Designing an antibody against an Fe-S cluster protector protein

The target is an Fe-S cluster protector protein from a Chloroflexota bacterium, or possibly one domain of it.

Target sequence: MTETHDVACSRCGRTAAGIAEPPVAGDVGQLVYDHVCRECWSEWFEQSVNVINHHGLNPALREHRLQLYEIMKEFLNIPGRTPSQ

Starting antibody Fv: VH: EVQLVESGGGLVQPGGSLRLSCVASGLSLSTYPASWVRQAPGKGLEWVSAIFVSRRRIYYSDSVKGRFTISRDSSMNTLYLQMDSLRVEDTAVYFCARDDDYGFEEFPIPVVTFFYWGQGTLVTVSS VL: QSVVTQPPSVSAAPGQKVTISCSGGSFSDGKVDVSWYQQLPGTAPKLLIYDNKKRASGIPDRFSGSKSGTSATLDITGLQTGDEADYYCGTSDLSLNRYVFGGGTKLTVL

Predicted structure:
């Protein structure tokens, strides 16, 4: 496990330090780890509170988590879709 | 083609220890929440422990807290359950199970669904 | 620790419908979802229904789930002898940071 690594950030376009570990499970978490810098992740984290409150989301509900992840991917400019079962 | 295979069960005396292993093939145990679930002979299912993507998000049932330790090794694709201070009531088949959905790490909620199950390994605690 | 209640047994003839209820737990106020598991004799459990009503991969549509008010239900139509099994509902308990299964329901097909 590296504590730092540089990414070509998908949101801001800069080469900057990434986050220390995947912030969510699965392919989406690996995409964030590989493609999103620490600063842009921090901006999403702050924004996610507003998104949750605005949409009345409950992260304990899977459908609401999937909705939040789609908003996250749009915000961070992450390509690809969440795998389905 | 996807498999979870538990091992390490056996006969042990009260107060003894066992370490269970669950090896995955065709799926990752390190990037999704994983759990141990047990079933005493003739009884229902009882959730034992879960480990989420972040190592600081580990949960135990009250019946095993302080005695059992869940962990995993990403390089070996293996989930472990270290069981110490075993009691007769810990006698059960122990199943490894994995979620197929992400934990949302910003909200430390122990929400799991068991999409994948192993075959189980029997632990018998008897004098 | 069982805060989730299921009937201990249900039975019906082949071809008929059976309903298995699951009540209590955190899901009664819409805060968490319910899942259903099938355990055939001598085997590991298998996921049938998640998110209250979504069928797992490979599960036929004669299995359906729903949640209303303080309870969740699993409906099985067109009963077959191969459906004889134990059925468990399960849900997270957010206040106690744990997962809870119902006590299980043994289905007997005549």
């Amino acid at each position: 496990m590296t504590e730092t690594h540089d990414v070509a950030c998908s949101r801001c376009g800069r080469t900057a330090a990434g986050i220390a570990e995947p912030p969510v499970a699965g392919d989406v978490g690996q995409l964030v780890y590989d493609h999103v810098c620490r600063e842009c992740w921090s901006e999403w984290f702050e924004q996610s509170v507003n998104v949750i409150n605005h949409h009345g989301l409950n992260p304990a509900l899977r459908e609401h988590r999937l909705q939040l992840y789609e908003i996250m991917k749009e915000f961070l400019n992450i390509p690809g879709r969440t795998p389905s079962q | 083609e996807v498999q979870l295979v538990e091992s390490g069960g056996g006969l042990v005396q009260p107060g003894g220890s066992l370490r269970l292993s669950c090896v995955a093939s065709g799926l990752s145990l390190s990037t999704y929440p994983a759990s141990w679930v047990r079933q005493a002979p003739g009884k229902g299912l009882e959730w034992v422990s879960a480990i989420f993507v972040s190592r600081r998000r580990i949960y135990y049932s009250d019946s095993v807290k302080g005695r059992f330790t869940i962990s995993r090794d990403s390089s070996m694709n293996t989930l472990y359950l270290q069981m110490d201070s075993l009691r007769v009531e810990d006698t059960a088949v122990y199943f490894c199970a994995r979620d197929d959905d992400y934990g949302f790490e910003e909200f430390p909620i122990p929400v799991v669904t068991f999409f994948y199950w192993g075959q189980g390994t029997l632990v018998t605690v008897s004098s | 620790q069982s805060v989730v209640t299921q009937p201990p047994s249900v039975s019906a003839a082949p071809g008929q419908k059976v309903t298995i209820s699951c009540s209590g737990g955190s899901f009664s106020d819409g805060k968490v979802d319910v899942s259903w598991y099938q355990q055939l004799p001598g085997t590991a459990p298998k996921l049938l229904i998640y998110d209250n009503k979504k069928r797992a991969s490979g599960i036929p549509d004669r299995f359906s789930g729903s949640k209303s008010g303080t309870s969740a239900t699993l409906d099985i139509t067109g009963l077959q002898t191969g459906d004889e099994a134990d059925y468990y509902c399960g849900t997270s308990d957010l206040s106690l940071n744990r997962y809870v299964f119902g006590g299980g329901t043994k289905l007997t097909v005549l």

The site has two parts. One is the loop from Glu21 to Gly26, running into helical Asp27 and Val28, with Phe45 nearby. The other is the loop from Asn58 to Leu61, followed by a helix bearing Arg62, Glu63, Arg65 and Tyr69.

Binder residues are marked HC (heavy chain) or LC (light chain) and numbered sequentially along each chain; unmarked residues belong to the target. Each step edits the template, the best design so far. Every structure and outcome here is computed, not measured.

1. The edits are HC D101E, G103P and V111R, with LC Y50N. HC Asp101 forms salt bridges with Arg62 and Arg65, HC Gly103 grazes Val24, Ala25 and Tyr69, HC Val111 rests on Ala60, and LC Tyr50 lies against Arg62. The variant ranks worse. It has no reliable pose, so the cause is uncertain, though disturbing both HC Asp101 and LC Tyr50 may leave Arg62 poorly held.

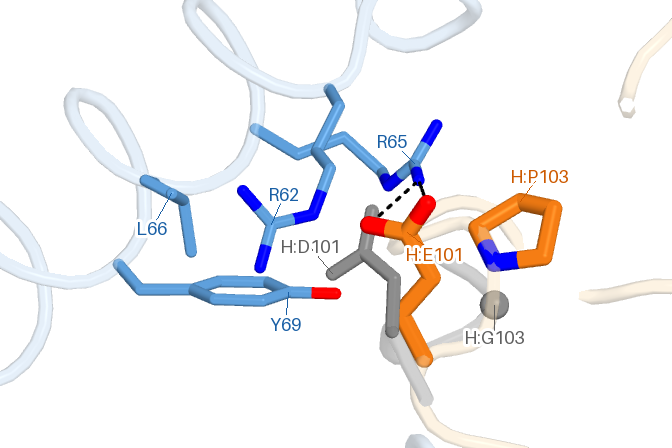
HC D101E and G103P near Arg62, Arg65 and Tyr69, with old side chains gray, new ones orange and target residues blue. Here and below, any dashes link polar atoms that lie close in one sampled model; a bond that most other predictions lack is treated as absent in the text.

2. HC Y102F, F104R and E106L come with LC V32M. HC Tyr102 contacts Ala25, Gly26, Val28, Tyr69 and Thr82 and has a backbone hydrogen bond to Arg65. HC Phe104 touches Leu68, HC Glu106 touches Phe45, and LC Val32 brushes Ala60 and Leu61. Predicted binding is reduced. The complex cannot be modelled confidently, and no single edit can be blamed.

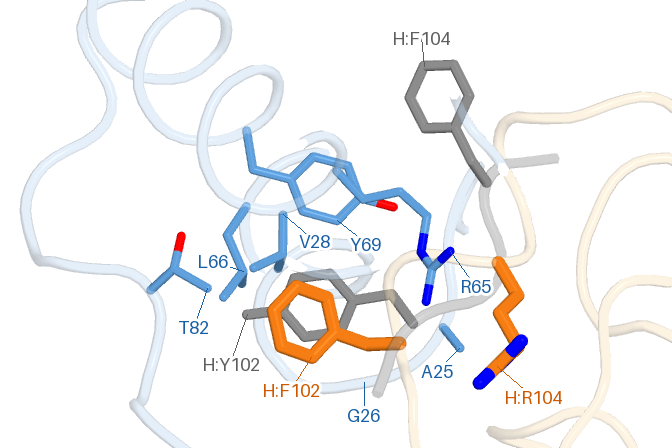
HC Y102F and F104R with Ala25, Val28, Arg65 and Tyr69.

3. This step combines HC V53I, Y102E, G103R and V111L. HC Val53 sits on Ala25 and HC Val111 on Ala60, while HC Tyr102 spans Ala25, Val28 and Tyr69 beside the lightly touching HC Gly103. Predicted affinity increases, and all four edits enter the template.

HC Ile53 and Leu111 keep the old contacts. HC Glu102 hydrogen-bonds to the backbone of Asp27 and Val28 and forms a salt bridge with Arg81, while HC Arg103 and Glu105 pair backbone to backbone with Ala25 and Pro23. Exposed NH groups at the start of a helix suit a carboxylate, which may outweigh Asp27's nearby negative charge. The edits share the credit.

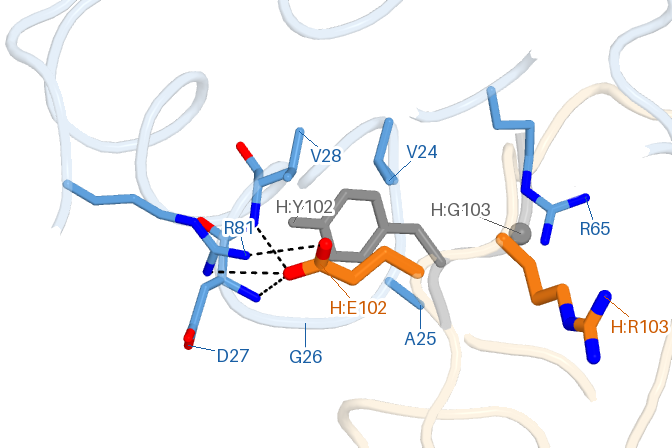
HC Y102E and G103R with Ala25, Asp27, Val28, Arg65 and Arg81.

4. LC D51E lengthens a CDR-L2 acid that lies against Arg62. The design ranks worse. LC Glu51 gains a salt bridge with Arg62 and a hydrogen bond to the backbone of Glu63, but it also lies near Glu63's carboxylate. Repulsion or the cost of fixing a longer side chain may cancel those gains.

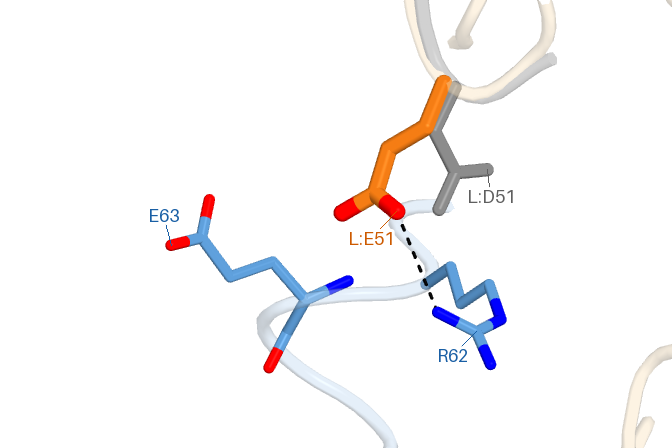
LC D51E with Arg62 and Glu63.

5. LC D51H replaces the same aspartate beside Arg62 with a largely neutral ring. This is predicted to impair binding, and no dependable pose emerges. Together with step 4, it suggests that the position prefers a short acid.

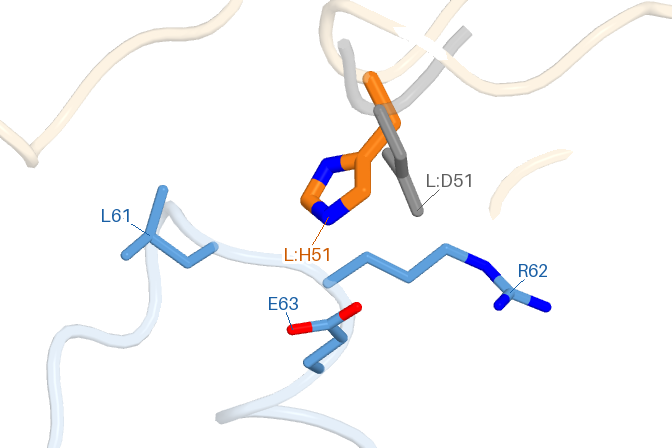
LC D51H with Leu61, Arg62 and Glu63.

6. The edits are HC R103Q and L111W. HC Arg103 bonds to Ala25 through its backbone and sits near the like-charged Arg65; HC Leu111 covers Ala60. Predicted affinity decreases. HC Gln103 keeps the backbone bond, but HC Trp111 finds no lasting contact and HC Phe107 leaves Pro59. Tryptophan may be too bulky here, and removing the like charge does not rescue the pair.

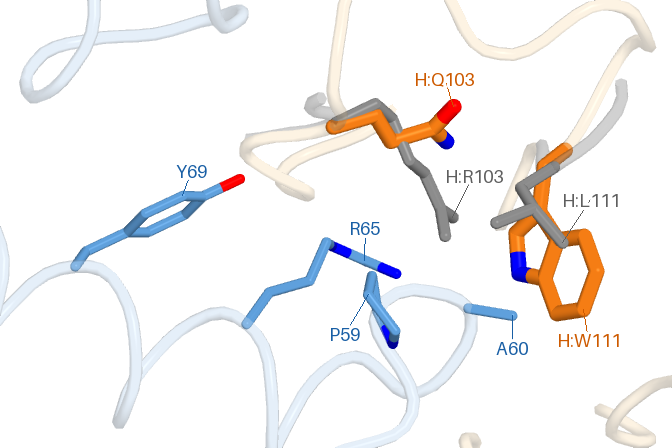
HC R103Q and L111W with Pro59, Ala60, Arg65 and Tyr69.

7. HC E102Y restores the original tyrosine, alongside HC R103S. In the template, HC Glu102 bonds to the backbone of Asp27 and Val28, and HC Arg103 to that of Ala25. The pair ranks worse. HC Tyr102 packs against Val28, Leu66, Tyr69 and Thr82, and HC Ser103 still bonds to Ala25, but HC Glu105 loses its bond to Pro23. Packing probably cannot replace the glutamate's hydrogen bonds, although the serine may also contribute.

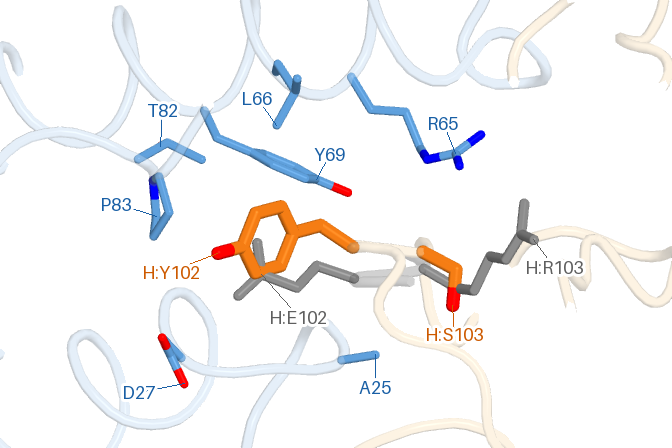
HC E102Y and R103S with Ala25, Asp27, Leu66 and Tyr69.

8. LC D33E extends a CDR-L1 acid that only skims Ala60, Leu61 and Arg62. Predicted binding is improved, and the edit is carried forward. LC Glu33 packs against Leu61 and Arg62 and hydrogen-bonds to the backbone of Arg62. The charge is the same, so the extra reach is the likely benefit.

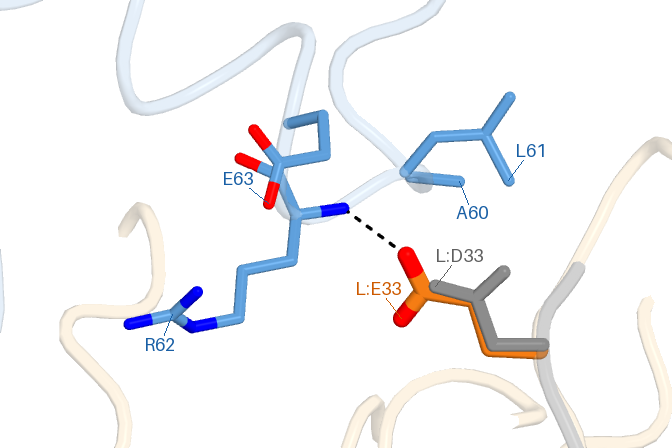
LC D33E with Ala60, Leu61, Arg62 and Glu63.

9. HC T31F is paired with HC E102V. HC Thr31 has a backbone bond to Gly26, and HC Glu102 engages the backbone of Asp27 and Val28. Predicted affinity decreases sharply, with no trustworthy pose. A valine side chain cannot accept hydrogen bonds, which fits step 7, but the phenylalanine could be disruptive too.

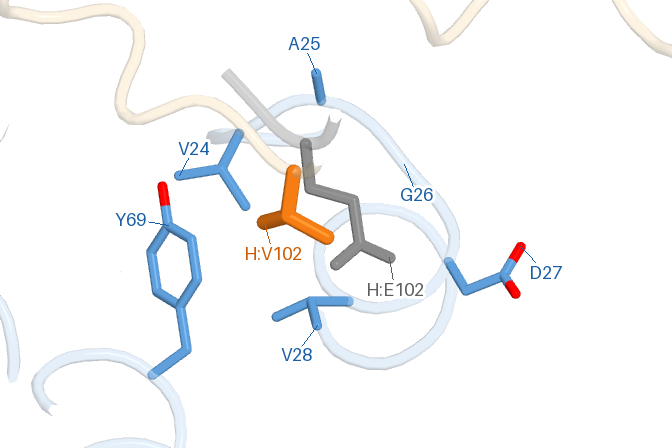
HC E102V with Gly26, Asp27, Val28 and Tyr69.

10. HC F104L and P110L both lie in CDR-H3. HC Phe104 now rests on Val24, and HC Pro110 has no stable target contact. The variant ranks better and becomes the template. HC Leu104 packs against Arg65 and Tyr69, while HC Leu110 stays off the target and HC Glu102 gives up its backbone bond to Arg65. Leucine at HC 104 may fit the helix face better, or removing proline may let the loop settle.

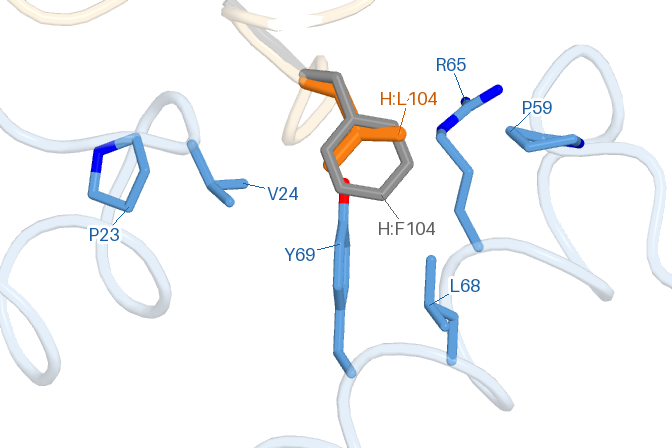
HC F104L with Val24, Arg65, Leu68 and Tyr69.

11. The edits are HC T31I, Y32R, E105R and F107W. HC Thr31 and Glu105 make backbone bonds to Gly26 and Pro23, HC Tyr32 covers Ala25 and Gly26, and HC Phe107 covers Pro59 and Ala60. The design ranks far worse, and its placement is uncertain. Contacts with both target loops change together, and the added arginines may be unwelcome at a site containing Arg62 and Arg65.

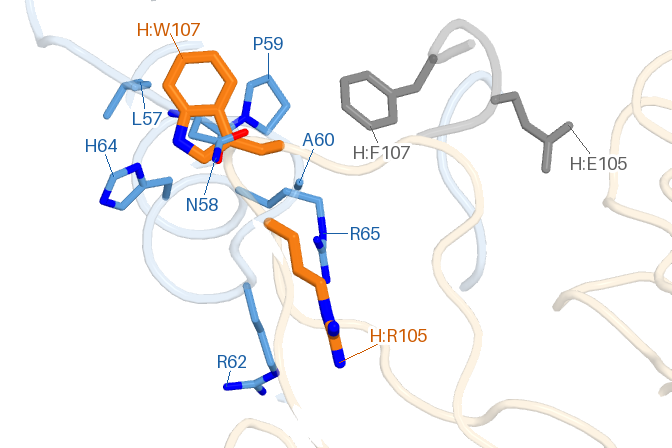
HC F107W and E105R, laid onto the template's pose, with Pro59, Ala60, Arg62 and Arg65.

12. LC K31S shortens a lysine that makes glancing contact with Asn58, Ala60 and Leu61. Predicted binding is essentially unchanged, so the template stays. LC Ser31 makes a backbone hydrogen bond to Asn58, which apparently adds little at this edge of the site.

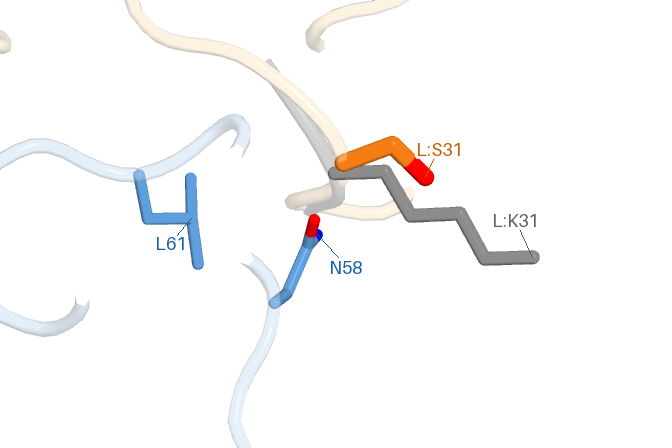
LC K31S with Asn58 and Leu61.

13. HC P33I replaces a CDR-H1 proline that just reaches Ala25. The variant ranks about the same and is not kept. HC Ile33 makes no steady contact, and LC Glu33 loses its packing on Leu61 and Arg62. This hints that the hydrogen bond from LC Glu33 matters more than its packing.

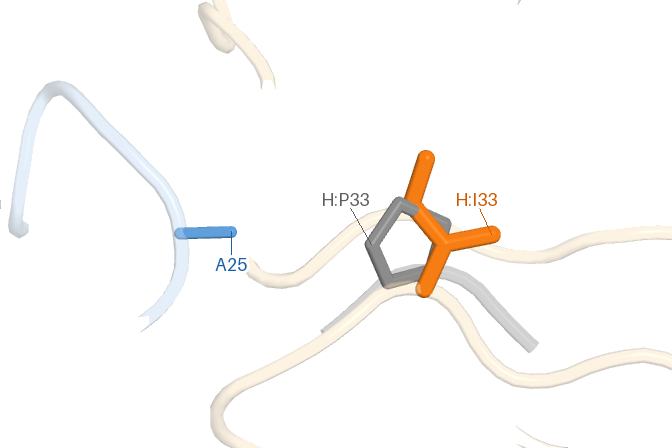
HC P33I with Ala25.

14. HC Y32E and E106R come with LC G30R and E33V. HC Tyr32 lies on Ala25 and Gly26, HC Glu106 meets Phe45, LC Gly30 grazes Leu61, and LC Glu33 holds Leu61 and Arg62. The combination is predicted to impair binding. LC Arg30 gains contact with Asn58, but LC Val33 reaches only Ala60, HC Glu32 keeps only Ala25, and HC Arg106 hardly meets the target. HC Glu102 also loses its bond to Asp27. These losses plausibly outweigh the gain.

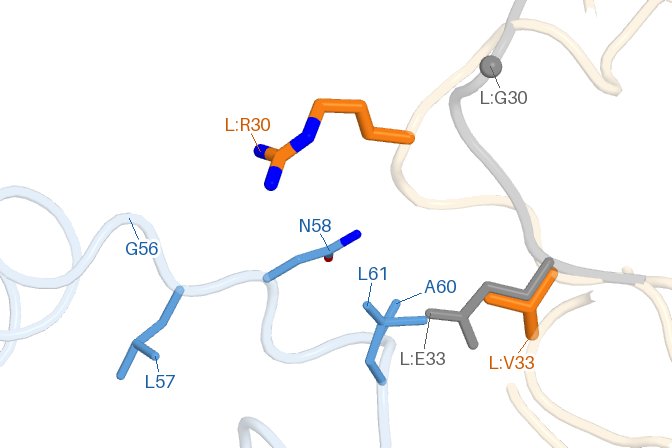
LC E33V and G30R, with the template laid onto the new pose, near Asn58, Ala60 and Leu61.

15. HC L104K and E106R are joined by LC E33D and Y50D. HC Leu104 packs against Arg65 and Tyr69, HC Glu106 against Phe45, and both LC residues against Arg62. Predicted binding is greatly reduced, and no pose is convincing. LC E33D undoes step 8, and the lysine could bring positive charge close to Arg65, but these effects cannot be separated.

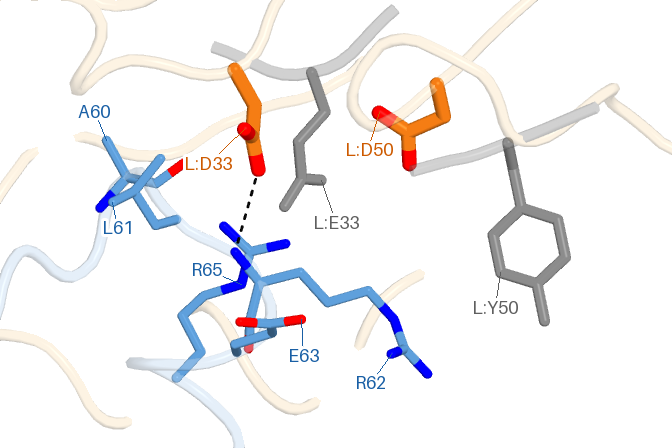
LC E33D and Y50D with Leu61, Arg62, Glu63 and Arg65.

16. LC K31N again replaces the lysine that brushes Asn58, Ala60 and Leu61. Predicted affinity stays about level, and the lysine is retained. LC Asn31 has no persistent target contact. With three side chains ranking alike, this position seems to contribute little.

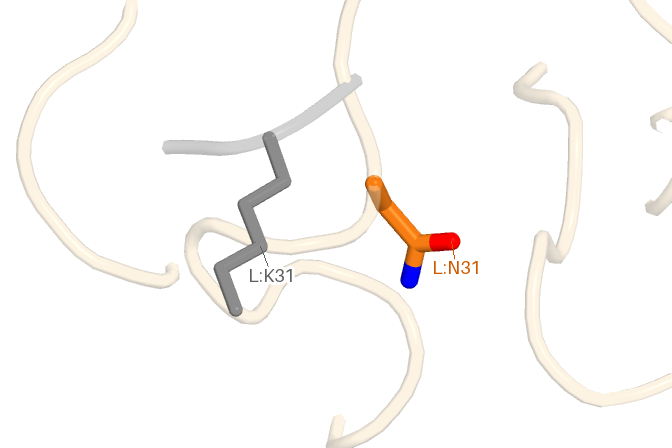
LC K31N, with the template laid onto the new pose and no target residue close enough to draw.

17. HC R55G in CDR-H2 and LC Y99H in CDR-L3 change residues with no steady target contact. The pair is predicted to improve binding and joins the template. Neither new residue engages the target, but the neighboring HC Arg56 gains a salt bridge with Glu21. Glycine may free the loop to position that arginine, though the histidine could also play a part.

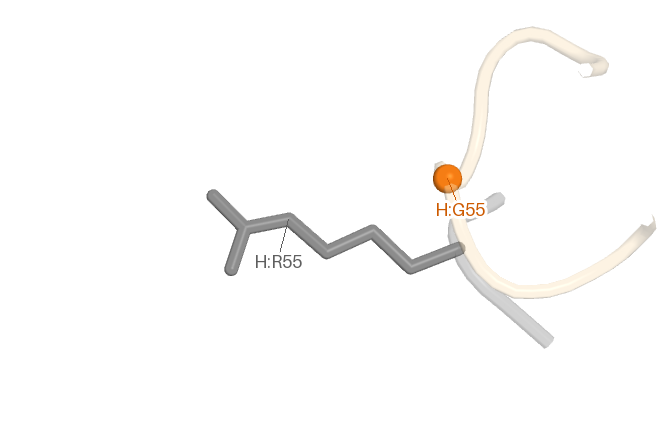
HC R55G, with no target residue close enough to draw.

18. The edits are HC I53R and F107G. HC Ile53 packs against Pro22 and Ala25, and HC Phe107 against Pro59 and Ala60. This variant ranks worse. HC Arg53 keeps Pro22 and hydrogen-bonds to Gln30 and the backbone of Val24 and Gly26, while HC Gly107 loses touch with the target. The new polar bonds probably do not repay the lost nonpolar packing.

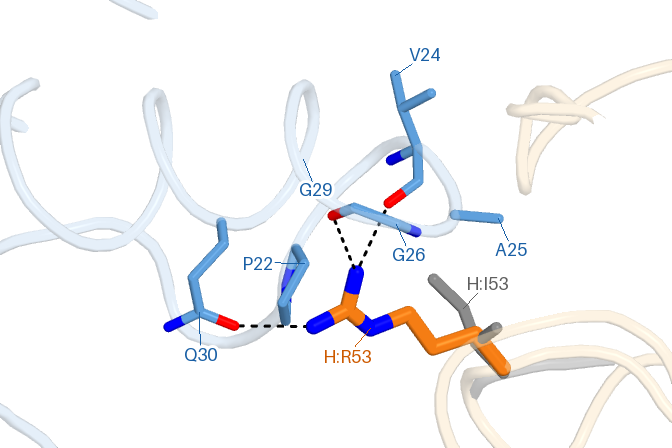
HC I53R with Pro22, Val24, Ala25, Gly26 and Gln30.

The best design is the template from step 17, which ranks far better than the start and has a confidently predicted interface. It carries HC V53I, R55G, Y102E, G103R, F104L, P110L and V111L, with LC D33E and Y99H.

Final sequence: VH: EVQLVESGGGLVQPGGSLRLSCVASGLSLSTYPASWVRQAPGKGLEWVSAIFISGRRIYYSDSVKGRFTISRDSSMNTLYLQMDSLRVEDTAVYFCARDDDERLEEFPILLVTFFYWGQGTLVTVSS VL: QSVVTQPPSVSAAPGQKVTISCSGGSFSDGKVEVSWYQQLPGTAPKLLIYDNKKRASGIPDRFSGSKSGTSATLDITGLQTGDEADYYCGTSDLSLNRHVFGGGTKLTVL

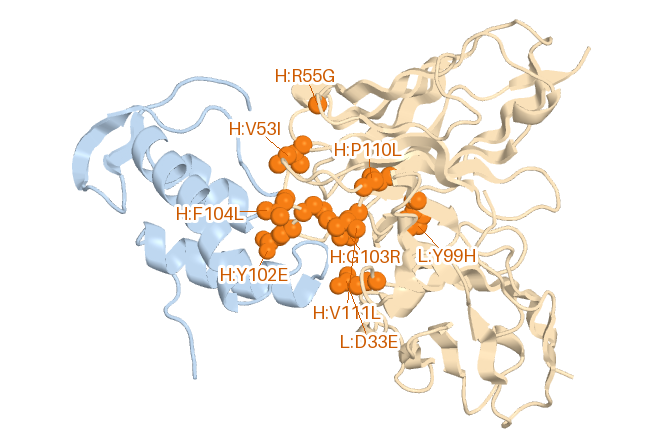
The final complex, with the target pale blue, the binder pale orange and side chains that differ from the start as orange spheres.

The predictions favor a binder that meets the target's exposed backbone. Glutamate at HC 102 engages Asp27 and Val28, and glutamate at LC 33 reaches the backbone of Arg62, the one gain traced to a single edit. The main chain at HC 31, 103 and 105 pairs with Gly26, Ala25 and Pro23. Short acids at HC 101 and LC 51, with tyrosine at LC 50, surround Arg62, and HC Asp101 also pairs with Arg65. At the margins, HC Arg56 meets Glu21 and LC Lys54 meets Glu63.

For packing, the predictions favor HC Tyr32 and Ile53 over Ala25, HC Leu104 against Arg65 and Tyr69, and HC Phe107 and Leu111 over Pro59 and Ala60. They argue against glutamate or histidine at LC 51 and against shortening LC Glu33. Less firmly, because the edits came in groups, they disfavor replacing HC Glu102, putting tryptophan at HC 111, removing the ring at HC 107, and placing positive charge at HC 104 to 106.